# Fitting a minibinder to a leucine-rich repeat surface

A row of strands, edged by loops and dotted with acidic and aromatic side chains, forms the surface this binder covers. The target is a leucine-rich repeat domain-containing protein from Bacteroidota, and the binder is a helical, 93-residue miniprotein.

Target sequence: MYIGSTEKERPDHFVVIESGDSATDILALMEEKQVFNLILDGKTCDANIFELPEFKEVLGNINIVYLSNFNIDKSEILYSLRKAIRLEIKKCAYKGKEPIDWTVFTRLEELFTPYSKRFVNLFTHPTLKTIFIEKFTEENYRFPENEILLTLSIEGSASCDWSTLTHFTKLEALYLSEIKSLTDISWLGDLNNLKDLDISLCKNIEAIIEVISKIKSLKYLHISQSGVIESLQSLASLTSLEELTIENKGKLMDKNISFLDKIPNLEYSIEIGSFGAGSDK

Starting binder: GYDFDYLRDFVEFVLENGIDDDIEDFLLENAERLFETADDLLFLKPSHKRSFKEFVEKQKEARENGNDDFDSKKLKRISKRLGRRFDEQDERR

Here is the predicted structure of the unmutated complex.
Amino acid sequence: MYIGSTEKERPDHFVVIESGDSATDILALMEEKQVFNLILDGKTCDANIFELPEFKEVLGNINIVYLSNFNIDKSEILYSLRKAIRLEIKKCAYKGKEPIDWTVFTRLEELFTPYSKRFVNLFTHPTLKTIFIEKFTEENYRFPENEILLTLSIEGSASCDWSTLTHFTKLEALYLSEIKSLTDISWLGDLNNLKDLDISLCKNIEAIIEVISKIKSLKYLHISQSGVIESLQSLASLTSLEELTIENKGKLMDKNISFLDKIPNLEYSIEIGSFGAGSDK
Amino acid sequence: GYDFDYLRDFVEFVLENGIDDDIEDFLLENAERLFETADDLLFLKPSHKRSFKEFVEKQKEARENGNDDFDSKKLKRISKRLGRRFDEQDERR
């Protein structure tokens, strides 16, 4: 075991647990350094830690957990981490048949995870403000009412009633990636608090610039490989925009983008096929 | 030369100090290491991660084809986007 960091100069410090580490030594290190964040990597940490009684205090005394490279065979592996405020699950496989009820995580505010159809109460969780979901594979999904969620990222090819995302009435950031079923995005205009929009690899979106130009609250806009973009002129109305990035294939037919230089504080980068322009600053 | 283990340290250095030949060489030789640490430890927007990876791949291909012109302006813009994301994360800590 040792103290790790996510960055050199402004670190969140983490206790990195390895196979063979004693729970007593880990607890002593956590208390000595006042670090209650864990890195658990299945390449260097034995999965029996989640079930050993001596580790219950270690796993019960946490704020942030990075979990990677485990097979999650039963829901109790996750529930051992129920005290987490922020849980980031990467390179893990959900192998169990049991429901995973996210309301068991009573302090959870931020979650990054691959999706499982076994999830229950993910989008009705009372304290989750940030959800990043990979490989979202639901069919005919409808999002429930939620007045808590501020940031949502969905990557995957689910078939959903996407307009029900307007049920997330406090949403400030929406990141949508690799969603071939997404065609009508006119409902985006009903997200009245939306400031940060990122749409990538959503190839079948209709009228993307026309729709987005109506969202006056936007500060940050990123569009990558999504829809057909022939003119940017409608974006002139987005005077609160601070950052614009477009990275699309195809051909820009109306190449007049000088209006972007008139939007105060805007930094932009536009690449559409062979067309390219950007802020020099 | 330079030796950065973490994407954020690299980005902040670029924003503070600019881009010289040694920074260009470091990035093209070591980008995979920066992506691995970012993948494991950060909530990145999928588009930001993809944009950076595609930039590096394009610059490597250009250099292999004898083009020594490095697109420093694009790296700076990518770095500014990432830096804003890091600042957002700091506000939540």

Every structure and outcome here is computed, and none has been measured in a laboratory. Each step modifies the best design so far and is compared with it.

## Step 1: L41N

Problem: What does L41N do in a binder loop?

Solution: It is predicted to be tolerated, without benefit, so the starting design stays. Leucine only grazes target Glu88 and Lys90, whereas asparagine hydrogen-bonds to target Glu7. Binder Arg8 stops packing against that glutamate, which may cancel the gain.

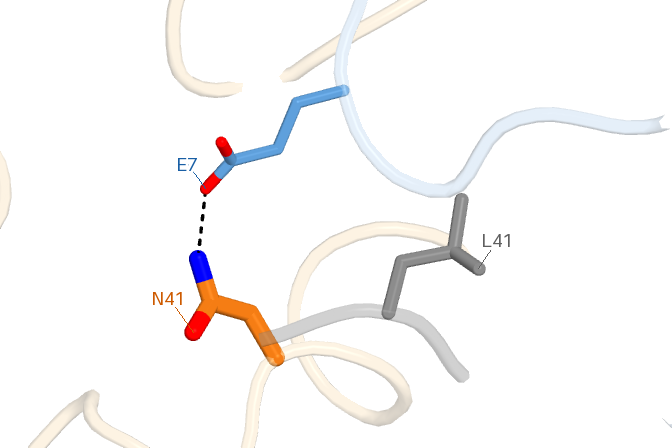
L41N near target Glu7, with the old binder overlaid on the new pose: old side chain gray, new orange, target blue. The close-ups each come from a single predicted structure, whose polar contacts are dashed; the description keeps to bonds found in a majority of the models.

## Step 2: S47H

Problem: How does S47H fare in the binder's third helix?

Solution: It is predicted to impair binding and is dropped. Histidine keeps serine's hydrogen bond to target Asp198 and its contact with His222, while adding packing against Asp198. These contacts don't explain the decline.

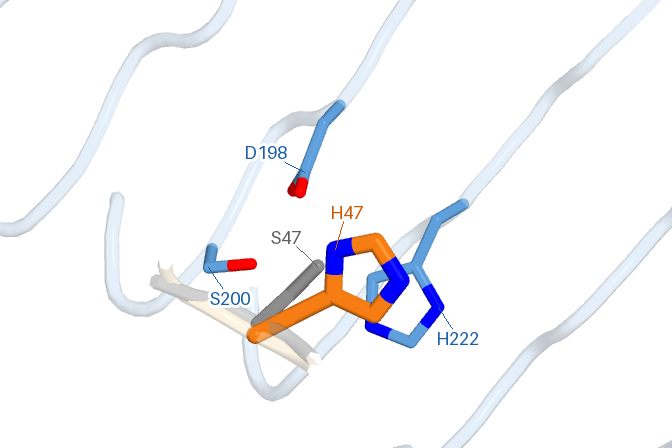
S47H beside target Asp198, Ser200 and His222.

## Step 3: Y6L

Problem: What follows from Y6L in the binder's opening loop?

Solution: Predicted binding is about the same, and tyrosine stays. Leucine gives up the ring's contacts with target Thr6 and Glu7. The pose shifts, however, bringing binder Tyr2, Phe4 and Asp5 against the target, perhaps in compensation.

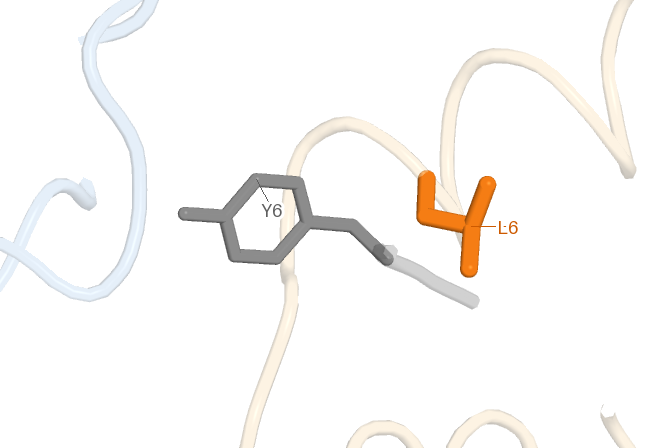
Y6L, with the old binder overlaid on the new pose.

## Step 4: K45P

Problem: What happens with K45P, just before the binder's third helix?

Solution: The variant is expected to be a stronger binder and becomes the best design so far. Proline forfeits lysine's salt bridge to target Asp196 but still rests against Tyr175 and now meets Asp198. Neighboring binder Pro46 gains contact with target Ser177. A stiffer, snugger loop may outweigh the lost charge pair.

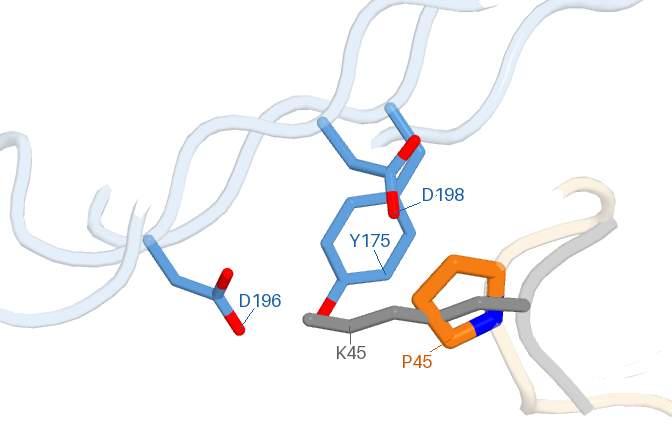
K45P with target Tyr175, Asp196 and Asp198.

## Step 5: P46S

Problem: How does the start of that helix respond to P46S?

Solution: The substitution is predicted to be damaging and is set aside. Proline lies against target Glu155 and Ser177, while serine hydrogen-bonds to Glu155 alone. Farther along, binder Ser47 loses target His222 and binder Ser51 loses target Glu247, suggesting that the helix sits less well in this background.

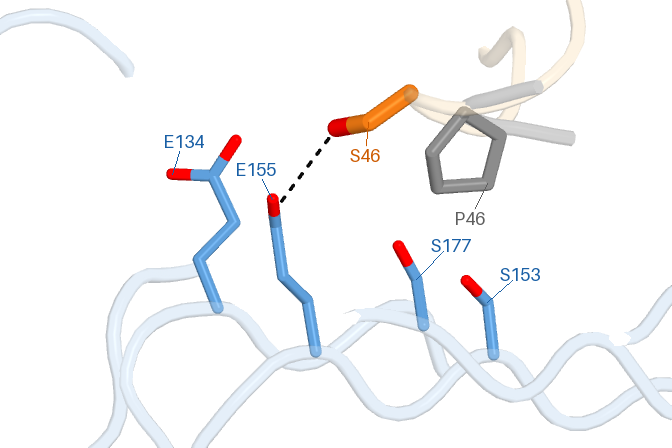
P46S among target Glu134, Ser153, Glu155 and Ser177.

## Step 6: P46H

Problem: What about P46H at the same position?

Solution: A weaker binder is expected, so proline stays. Histidine touches target Glu134 and Glu155 but abandons Ser177. Both single substitutions lose that serine, which may be what costs them.

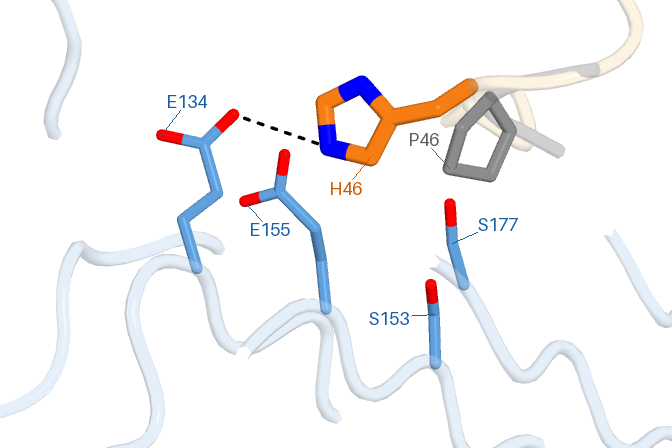
P46H among target Glu134, Ser153, Glu155 and Ser177.

## Step 7: D40R, P46S and R77M

Problem: What comes of combining D40R in the binder's central loop, P46S in its third helix and R77M in its fourth?

Solution: Together they are predicted to improve binding, and all are carried forward. Binder Asp40 and Arg77 only skimmed the surface. Now Arg40 lies against target Ile39 and Tyr66, and the flexible, nonpolar Met77 fits against target Glu243, Glu267 and Tyr268.

Binder Ser46 this time hydrogen-bonds to target Ser177 as well as Glu155, consistent with Ser177 mattering. No substitution can be credited individually.

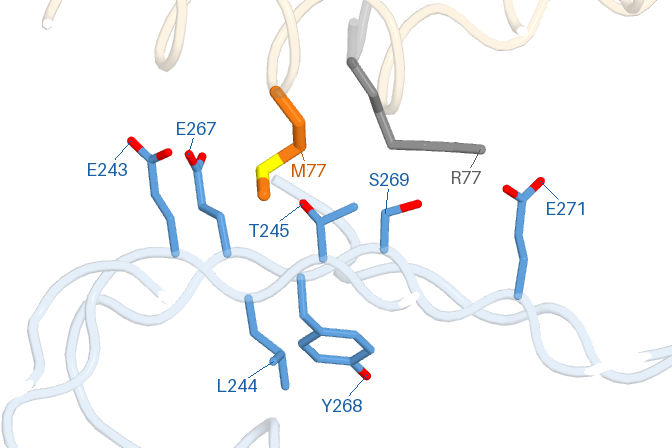
R77M with nearby target residues including Glu243, Glu267 and Tyr268.

## Step 8: D3L, L41I and R50A

Problem: How do the loop substitutions D3L and L41I fare alongside R50A in the third helix?

Solution: The set is predicted to impair binding and is discarded. Binder position 3 has no lasting contact either way. Ile41 keeps leucine's contacts with target Thr6 and Tyr66 but loses Phe14. Ala50 lacks arginine's hydrogen bond to target Ser200 and its packing against Leu201, a plausible cause that is not tested alone.

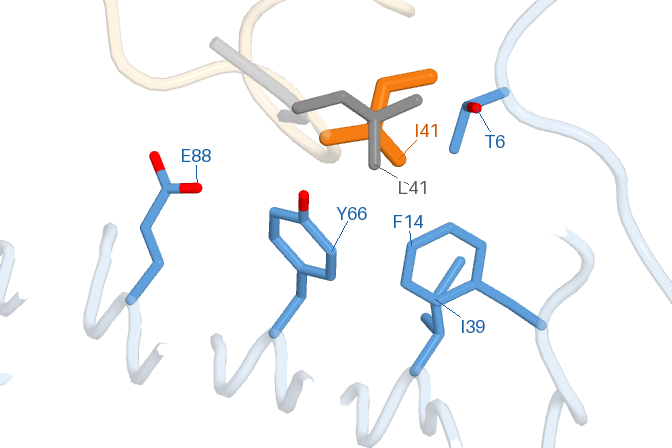
L41I near target Thr6, Phe14, Ile39, Tyr66 and Glu88.

## Step 9: P45F, R81E and D90Q

Problem: What results from P45F in the central loop with R81E and D90Q in the fourth helix?

Solution: This is expected to be a far weaker binder and is not kept. Its pose is too uncertain to read contacts from. Beforehand, binder Pro45 nestles against target Phe132 and Tyr175, Arg81 sits near target Glu243, and Asp90 pairs with target Arg10. Crowding, charge repulsion or a lost salt bridge could each contribute.

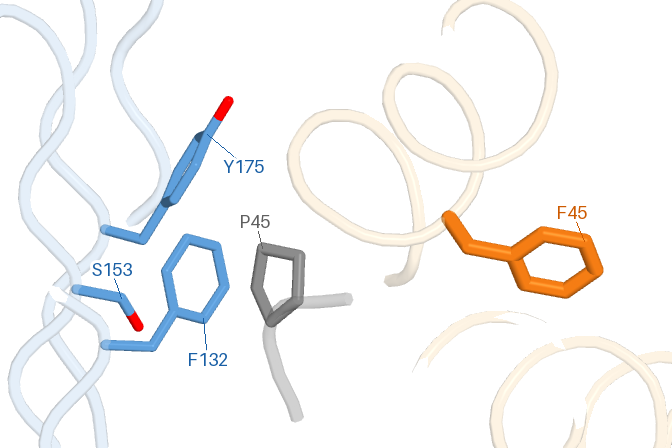
P45F overlaid on the earlier design's pose, near target Phe132, Ser153 and Tyr175.

## Step 10: L44I

Problem: What is the effect of L44I in the central loop?

Solution: It is predicted to be neutral, and leucine remains. Either side chain merely brushes target Phe112 and Phe132, so moving the branch point probably matters little.

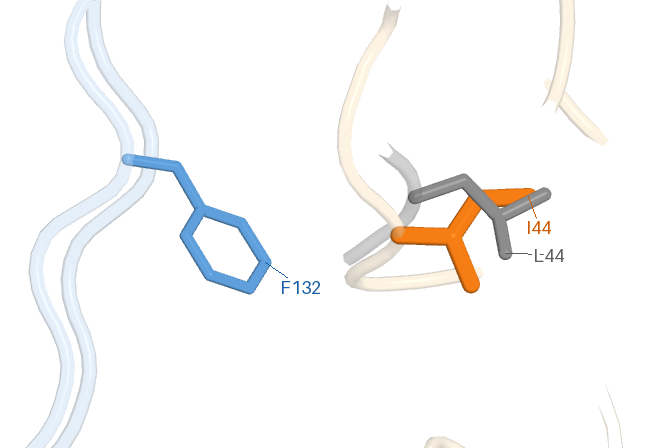
L44I beside target Phe132.

## Step 11: Q89Y

Problem: How does Q89Y play out near the end of the fourth helix?

Solution: It is predicted to be advantageous and joins the best design so far. Glutamine hardly reaches target Arg86 and Glu110. Tyrosine hydrogen-bonds to target Asp12 and presses against both Asp12 and Arg86. A broad ring with a polar tip seems well suited to this charged patch.

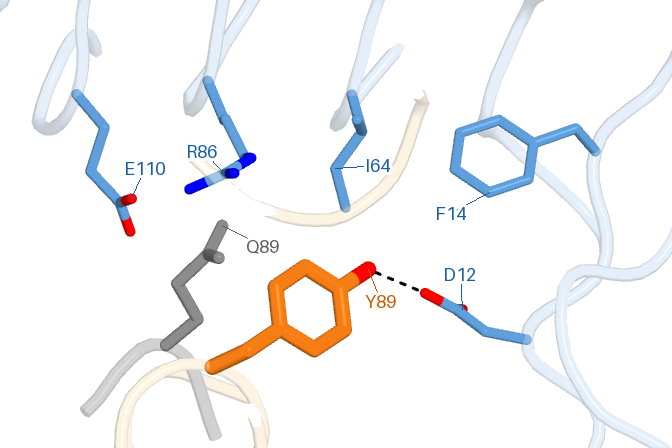
Q89Y with target Asp12, Phe14, Ile64, Arg86 and Glu110.

## Step 12: Y6L, D39K and L41K

Problem: What happens when D39K in the second helix accompanies the loop substitutions Y6L and L41K?

Solution: The combination is predicted to be severely damaging and is dropped. Binder Asp39 hydrogen-bonds to target Tyr66 and forms a salt bridge with Lys90. Lysine retains only the backbone hydrogen bond to Lys90. At binder position 41, lysine keeps the backbone bond to target Arg86 but loses leucine's contact with Asp12, and binder Leu6 lets go of target Thr6, Glu7 and Lys8.

Y6L alone is tolerated in an earlier background, so suspicion leans toward the lysines, though neither is isolated.

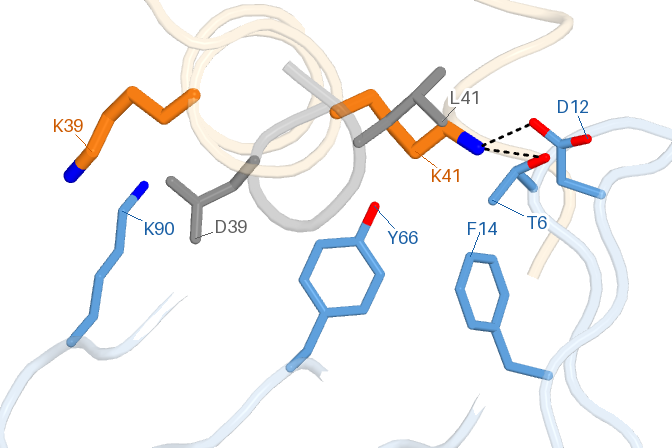
L41K and D39K near target Thr6, Asp12, Phe14, Tyr66 and Lys90.

## Step 13: E12D

Problem: What does E12D do in the binder's first helix?

Solution: Little change in binding is predicted, and glutamate stays. The shorter aspartate loses the salt bridge to target Arg10, suggesting that this pairing contributes little.

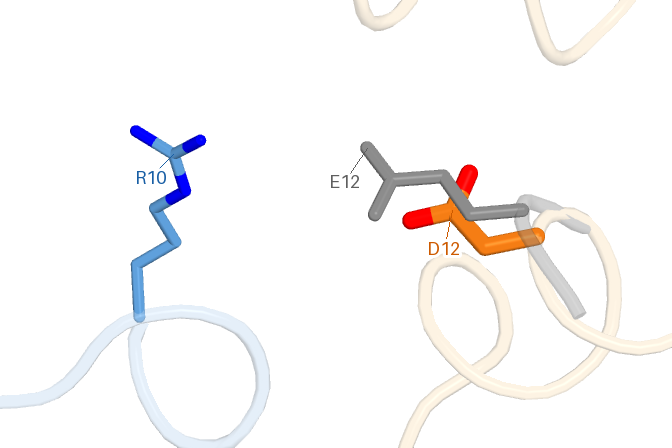
E12D beside target Arg10.

## Step 14: R85L

Problem: How does the fourth helix respond to R85L?

Solution: The variant is expected to be a weaker binder, so arginine is retained. It hydrogen-bonds to target Tyr175 and forms a salt bridge with Asp196, while nonpolar leucine makes no consistent contact. Binder Arg84 takes up the bridge, apparently without making good the loss.

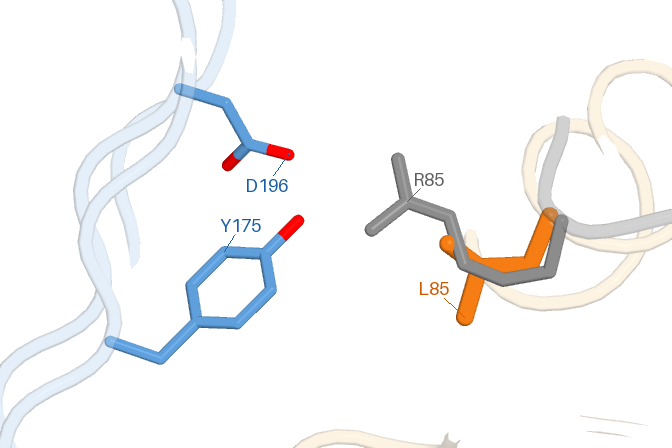
R85L near target Tyr175 and Asp196.

## The resulting design

The best design overall comes from step 11. It carries D40R, K45P, P46S, R77M and Q89Y, has a confidently modelled interface, and is expected to be a far stronger binder than the start.

Final binder: GYDFDYLRDFVEFVLENGIDDDIEDFLLENAERLFETADRLLFLPSSHKRSFKEFVEKQKEARENGNDDFDSKKLKMISKRLGRRFDEYDERR

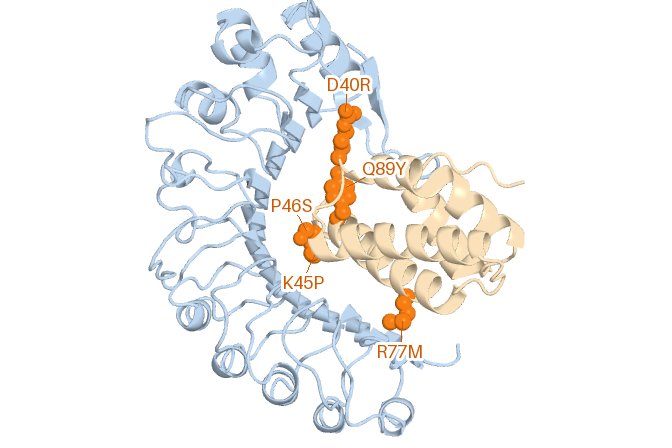
The final complex, with the target pale blue, the binder pale orange and side chains that differ from the start as orange spheres.

## What this target wants

The predictions favor a central binder loop fitted closely to the target's aromatic residues: Arg40 against Tyr66, Phe43 against Phe112 and Phe132, and a compact Pro45 against Phe132 and Tyr175. On the fourth helix, they favor tyrosine at 89, beside target Asp12 and Arg86. Pro45 and Tyr89 have support from single substitutions, whereas Arg40, Ser46 and Met77 are favored only as a group, and Phe43 is never varied.

Around this packing, the models prefer complementary polar groups: binder Ser47 at target Asp198, binder Arg85 at target Asp196 and, less certainly, binder Asp39 at target Lys90 and binder Arg50 at target Ser200.

They argue against histidine at binder position 46 or 47, replacing Pro46 without keeping contact with target Ser177, and leucine at binder position 85. Charge reversals at the interface also deserve caution, since the combinations containing D39K or R81E are both predicted to impair binding sharply.